# Binding around a loop methionine on a spider Dscam-like protein

A methionine in a surface loop sat in the middle of this site, with three hydrophobic side chains of the starting binder gathered around it. The target was the Down syndrome cell adhesion molecule-like protein of Trichonephila clavata, and the design was an 80-residue, three-helix minibinder. All structures and binding effects here were predictions, so experiments might show something different.

Target sequence: MAVSWFALSMILFTPSLSLNDVPQIGPFNFPGNIDVGMRASVQCAVMTGEPPFQFSWFKDGHKLADPHGISIGNFGDFISNLIISKVDANSNGNYTCKVSNSAGFDERSAVLSVKGVY

Starting binder: SWYERFFEIGAEVQEAGEPGYTPEERDEMMLEFFERVVPLLAEALERDPDDEEAQQTFALAVHSAEKYAERIERRRAAAQ

This is the structural model for those sequences.
Amino acid sequence: MAVSWFALSMILFTPSLSLNDVPQIGPFNFPGNIDVGMRASVQCAVMTGEPPFQFSWFKDGHKLADPHGISIGNFGDFISNLIISKVDANSNGNYTCKVSNSAGFDERSAVLSVKGVY
Amino acid sequence: SWYERFFEIGAEVQEAGEPGYTPEERDEMMLEFFERVVPLLAEALERDPDDEEAQQTFALAVHSAEKYAERIERRRAAAQ
Repeated sequence: MAVSWFALSMILFTPSLSLNDVPQIGPFNFPGNIDVGMRASVQCAVMTGEPPFQFSWFKDGHKLADPHGISIGNFGDFISNLIISKVDANSNGNYTCKVSNSAGFDERSAVLSVKGVY
Repeated sequence: SWYERFFEIGAEVQEAGEPGYTPEERDEMMLEFFERVVPLLAEALERDPDDEEAQQTFALAVHSAEKYAERIERRRAAAQ
């Protein structure tokens, strides 16, 4: 039994055994062709890893603490949504979701490019 | 594309959530999410079998649905 357990652990050891608990973020994209005045949203969904999860949002490397015109909704400890109800020139940028737990973290980024502004 | 429906499923699964739900309730919400995502991605792959992001997301969703189903079963067994 001990040898079988040890051998099973070594044979089934994947890079993810120590990473089974580390979050992995799913698809993370803004829809294309977003014009001024439209709604834009992006969902940060954890596909794997051990809950509970903590979410942090960044724009151009700066943490979004109290962003004007941006709503962040966290649902079920495994999904966080960033919603811009009406995009404008200030909405352009590189948005990052960081998800962490006691085992580690993952990050995904997406660029929002608003058409009709420079 | 399947992204919009993927996001809608996430929102729909979590609409019933209330602050302070238990780890057990979270596991059930996660299972429901992944079980609904699996057929969405299967359909997307029928239309575009070469969609690499759909391929990867499908594999993760199947894996996680199995993981949370097993976790829920283990918890129910332990509660006897």

That methionine, target M47, touched binder F6, F34 and L60. Binder W2, F6, E53 and T57 surrounded target P27, while binder M30 and F33 lay against target F78. All mutations below were in the binder.

## Around target M47

After F6Y in helix 1, the binder showed a large predicted loss in affinity relative to the start. F6 had rested on target P27 and M47, and the mutant had no reliable bound structure. This greasy patch probably offered an added hydroxyl neither room nor a partner.

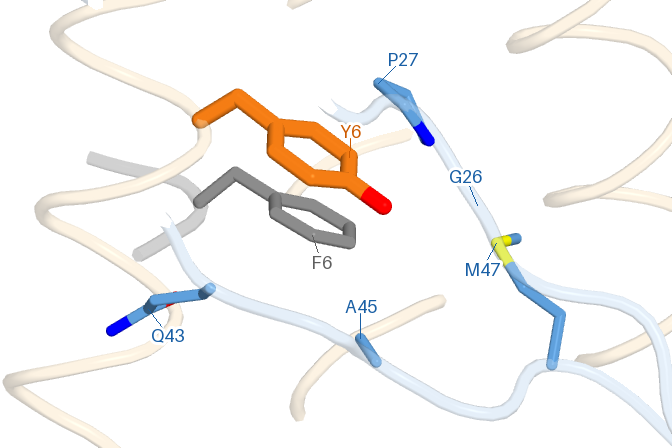
F6Y, with the old side chain gray, the new one orange, and target residues including P27 and M47 blue. Here and below, any dashes link polar atoms that lie close in one sampled model; the description keeps to bonds found in a majority of the models.

Compared with the start, the A61I mutant lost predicted affinity. The helix 3 alanine had only grazed target M47, and with isoleucine the binder could not be placed confidently. The branched side chain may have crowded the interface or the binder's own core.

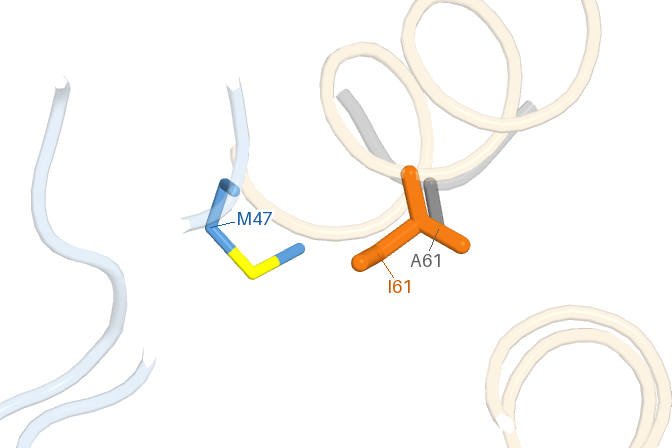
A61I beside target M47.

Once F34Q was made in helix 2, the modelled interaction was strengthened, making this mutant the current lead. Packing against target M47 gave way to a hydrogen bond with its backbone, suggesting that this edge of the loop suited a polar partner. The binder also shifted, bringing its Y3 onto target P27 and its F7 onto target A45, while its Y21 stopped packing against target G76.

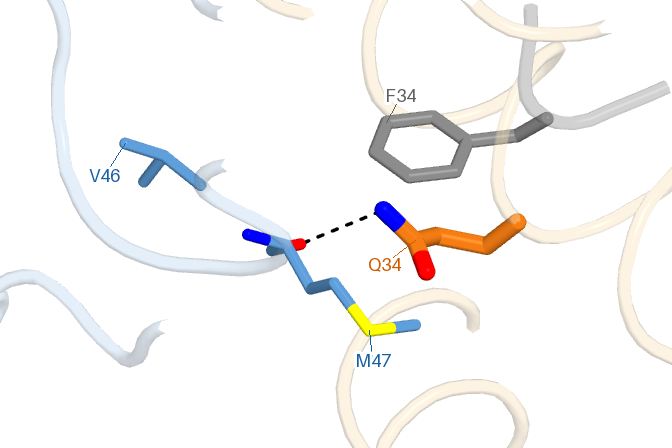
F34Q beside target V46 and M47.

## The target's Q43 strand and nearby hydrophobic patch

Carrying F7A and K67Q, the binder was predicted to bind like the current lead, and neither mutation was kept. In helix 1, ring contacts with target Q43 and A45 became a backbone hydrogen bond to Q43. In helix 3, position 67 traded a salt bridge with target D21 for contact with target L19 and a hydrogen bond to T48. Gains and losses may have cancelled.

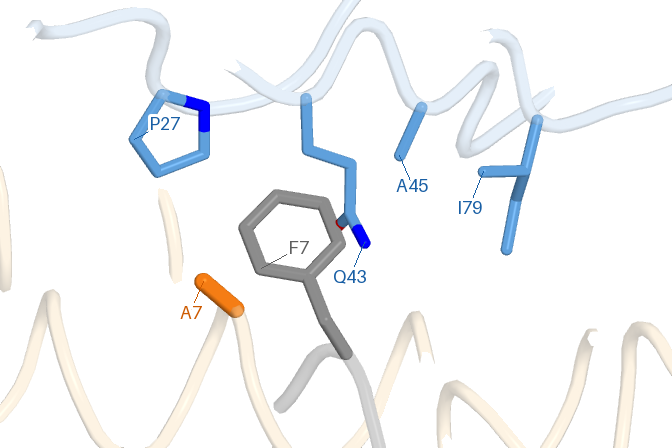
F7A near target P27, Q43, A45 and I79.

After F6I and Q34H, computed affinity fell far below that of the current lead, and no dependable pose emerged. The pair replaced both the ring covering target P27, A45 and M47 and the amide bonded to the M47 backbone, so neither mutation could be blamed alone.

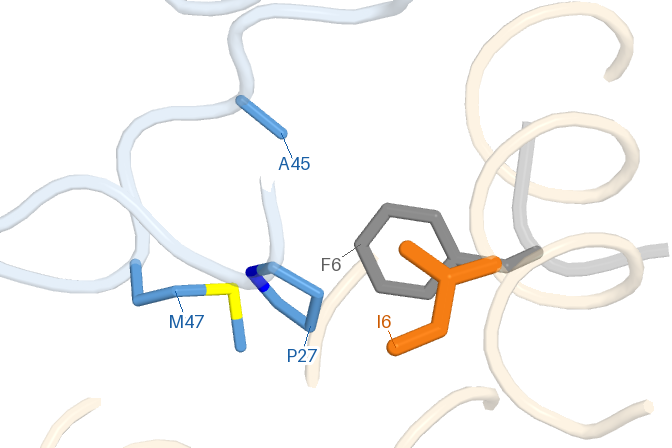
F6I near target P27, A45 and M47.

## Helix 2 and target F78

Against the current lead, the F33L mutant showed a large loss of predicted affinity. Binder F33 had leaned on target F78, and the mutant had no convincing docked position. Leucine is also hydrophobic, so the ring's reach and flat face probably mattered.

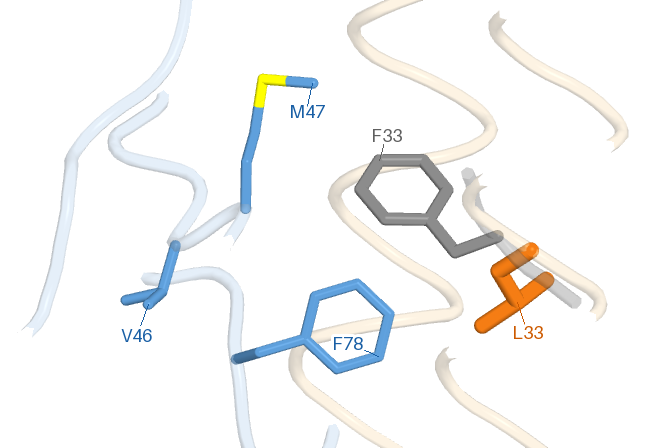
F33L near target V46, M47 and F78.

With M30R in place, the predicted interaction grew stronger, and this mutant became the current lead. Methionine had touched target M47 and F78. Arginine kept F78, reached target P51 and formed a salt bridge with target D77, its long stem and charged tip apparently suiting a greasy patch with an acidic rim. The pose shifted too, bringing binder Y3 to target F28, binder F7 to target P31 and binder Q14 to target N81.

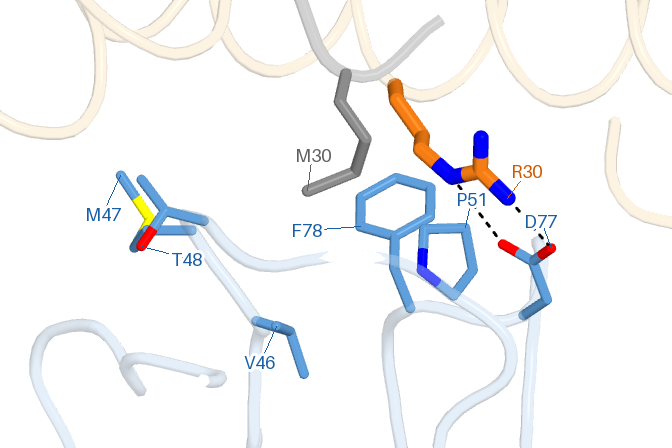
M30R among target M47, P51, D77 and F78.

## Target P27 and the charged edges

Carrying F6I and R71A, the binder was expected to bind far worse than the current lead. No trustworthy complex remained once the ring on target P27 and M47 and the helix 3 salt bridge to target E50 were both removed. This mutant could not separate their effects.

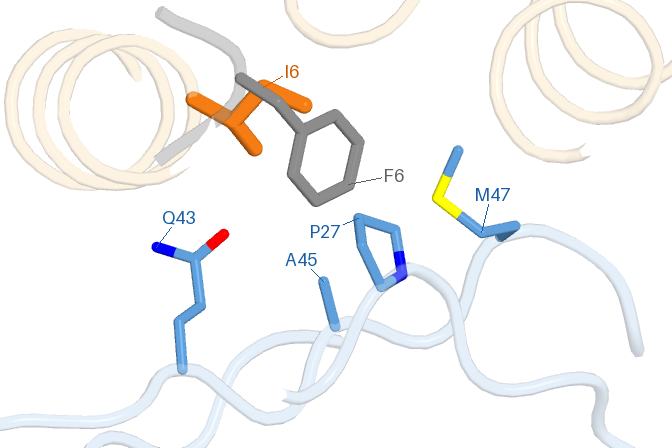
F6I, from the pair with R71A, near target P27 and M47.

After F6I alone, predicted affinity again dropped far below the current lead's, with no reliable pose. This mutation was therefore damaging enough without R71A. Isoleucine, shorter and branched near the backbone, probably could not span target P27 and M47 as the ring had.

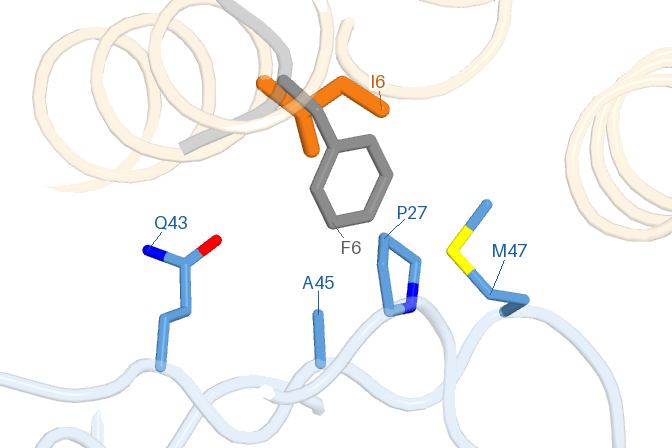
F6I with target P27, Q43, A45 and M47.

Relative to the current lead, the mutant with F6Y and E53K suffered a large computed loss of affinity and could not be docked with confidence. Binder E53 in helix 3 had touched target P27 and paired with target R108, which lysine might repel. However, F6Y had already been costly alone, so the effect of the charge reversal remained unknown.

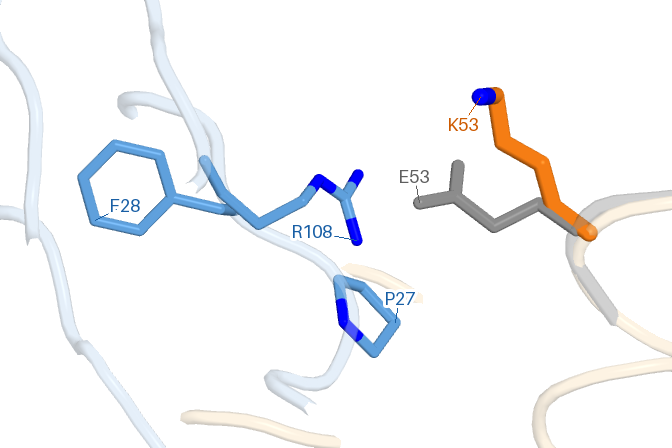
E53K near target P27, F28 and R108.

## The target loop from M47 to E50

Once K67H was made, the modelled interaction was weaker than the current lead's. Lysine had bonded to the backbone of target G49 and formed a salt bridge with target E50, whereas histidine only rested against target N20. A shorter, mostly neutral side chain seemed unable to do either job.

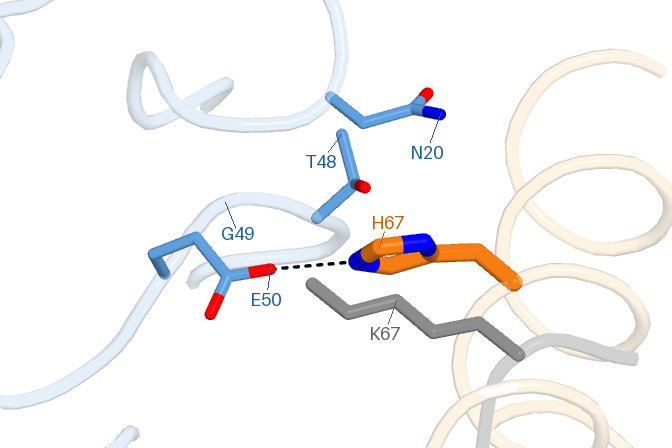
K67H with target N20, G49 and E50.

Carrying Q34E, the binder was predicted to bind far worse than the current lead. The hydrogen bond to the target M47 backbone dwindled to a glancing contact, plausibly because glutamate, unlike glutamine, cannot donate to a carbonyl. Binder R30 picked up backbone bonds to target V46 and M47 but left target P51, and binder Y3 lost its bond to target N29.

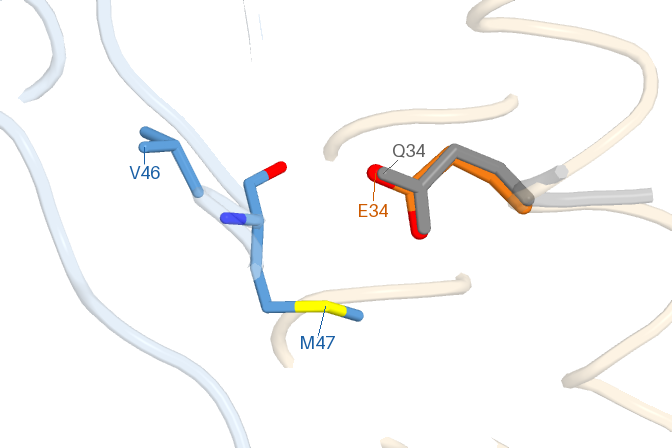
Q34E beside target V46 and M47.

## Along helix 1

After V13P, predicted affinity was level with the current lead's, and the mutation was not kept. Neither residue made lasting contact with the target. Binder Q14 lost its bond to target N81, while binder F7 gained a backbone bond to target Q43. Proline usually strains a helix, and the contacts did not explain why it was tolerated.

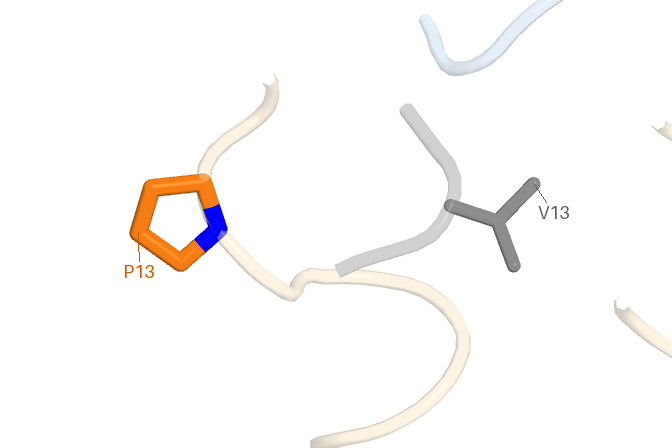
V13P, with no target residue close enough to draw.

Compared with the current lead, the F7T mutant showed essentially no change in computed affinity and was not carried forward. The ring had lain across target P31, V42 and Q43, while threonine made a backbone hydrogen bond to Q43, which may have offset the lost packing.

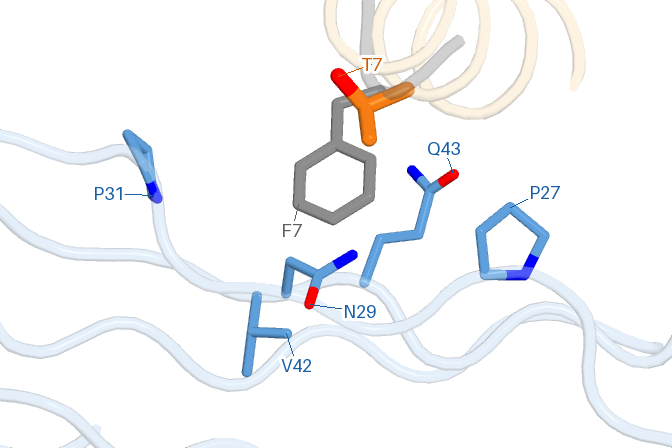
F7T near target P31, V42 and Q43.

With Y3I, the predicted interaction weakened relative to the current lead. Tyrosine had stretched along target P27, F28 and N29 and bonded to the N29 backbone. Isoleucine reached only P27, suggesting that length and a polar tip were useful along this loop.

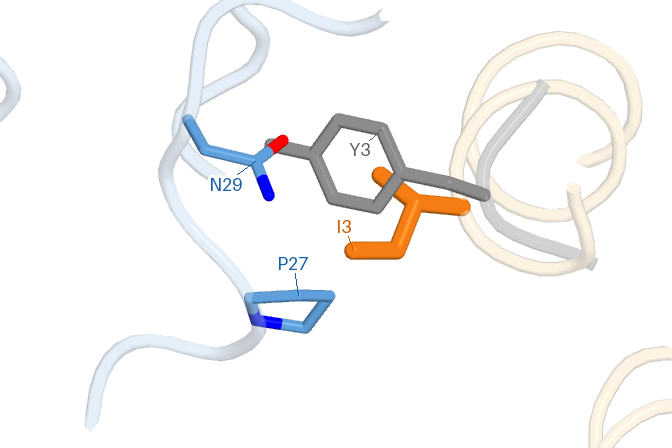
Y3I beside target P27 and N29.

Carrying A11V and Q56K, the binder was expected to bind better than the current lead, which it replaced. Position 11 only brushed target Q43 before and after. Position 56, in helix 3, went from grazing target Q24 to sitting near the like charge of target R108, and binder H63 lost a hydrogen bond to target N20. These contacts did not explain the gain, and neither mutation was tested alone.

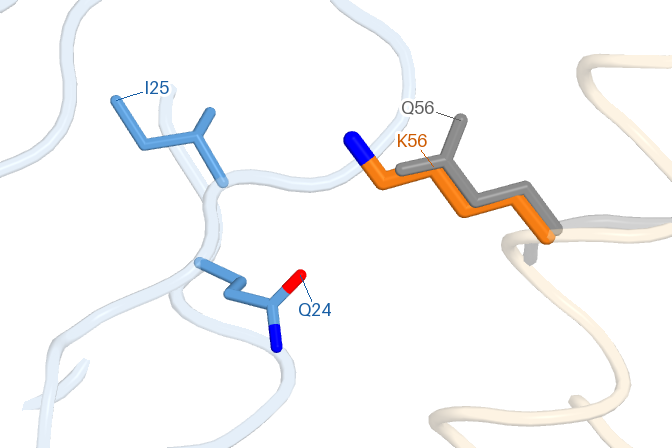
Q56K near target Q24 and I25.

## The binder's connecting loop and flanking helices

After Y21N, modelled affinity fell far below the current lead's. Neither loop residue held a steady target contact, yet binder Y3 lost its hold on target P31 and its bond to N29, and binder F7 left target V42. The effect looked indirect, perhaps through the positioning of helix 1.

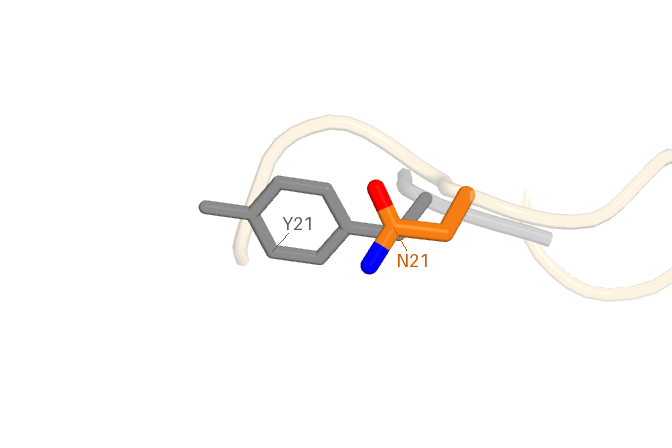
Y21N, with no target residue close enough to draw.

Against the current lead, the mutant with E4L and F33N showed a large predicted loss of affinity. Binder E4 had merely skimmed target P31 and G32, while binder F33 had covered target A45, M47 and F78. Neither replacement kept a stable contact, and the pose shifted. Losing the ring was the likelier cause given F33L, though it was not isolated here.

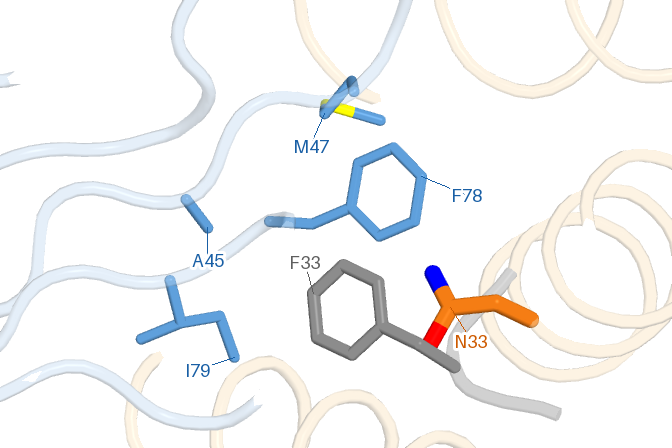
F33N near target A45, M47, F78 and I79.

Once F7A was made alone, the computed interaction was much weaker than the current lead's. F7 had touched target P31, S41, V42 and Q43 and made a backbone bond to Q43, which alanine scarcely reached. Both earlier, neutral replacements had that bond, so its absence may have mattered, although they were made on different leads and one included K67Q.

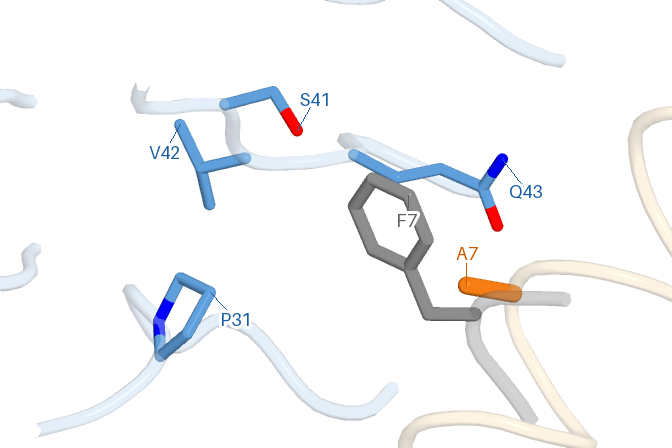
F7A with target P31, S41, V42 and Q43.

## The whole interface

The best design carried A11V, M30R, F34Q and Q56K. It was predicted to bind far better than the start, with a confidently modelled interface.

Final binder: SWYERFFEIGVEVQEAGEPGYTPEERDEMRLEFQERVVPLLAEALERDPDDEEAQKTFALAVHSAEKYAERIERRRAAAQ

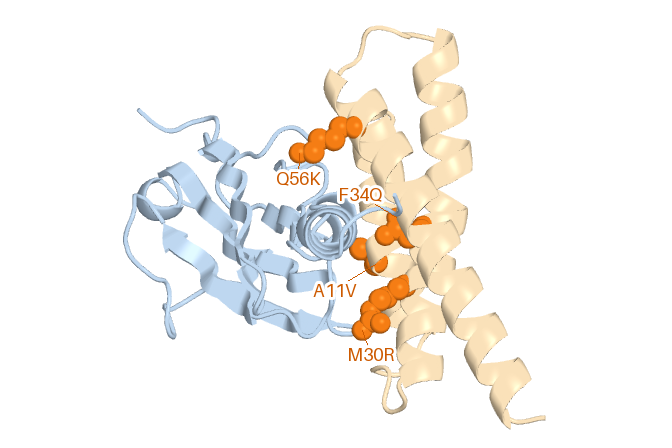
The final complex, with the target pale blue, the binder pale orange and side chains that differ from the start as orange spheres.

The predictions favored phenylalanines at binder positions 6 and 33, covering target P27, A45, M47 and F78. Around them, they favored side chains that could donate hydrogen bonds to the target's loop backbones: glutamine at 34 for M47, tyrosine at 3 for N29 and lysine at 67 for G49. Long, positive side chains suited the acidic rim, with binder R30 meeting target D77 and binder K67 meeting target E50. Binder F7 was worth keeping in the final context, as was binder Y21 despite its lack of steady contact, while binder V11 and K56 were supported only as a pair.

On the binder, the predictions argued against tyrosine or isoleucine at 6, a smaller side chain at 33, an acid at 34, extra bulk at 61, and shorter residues at 3 or 67.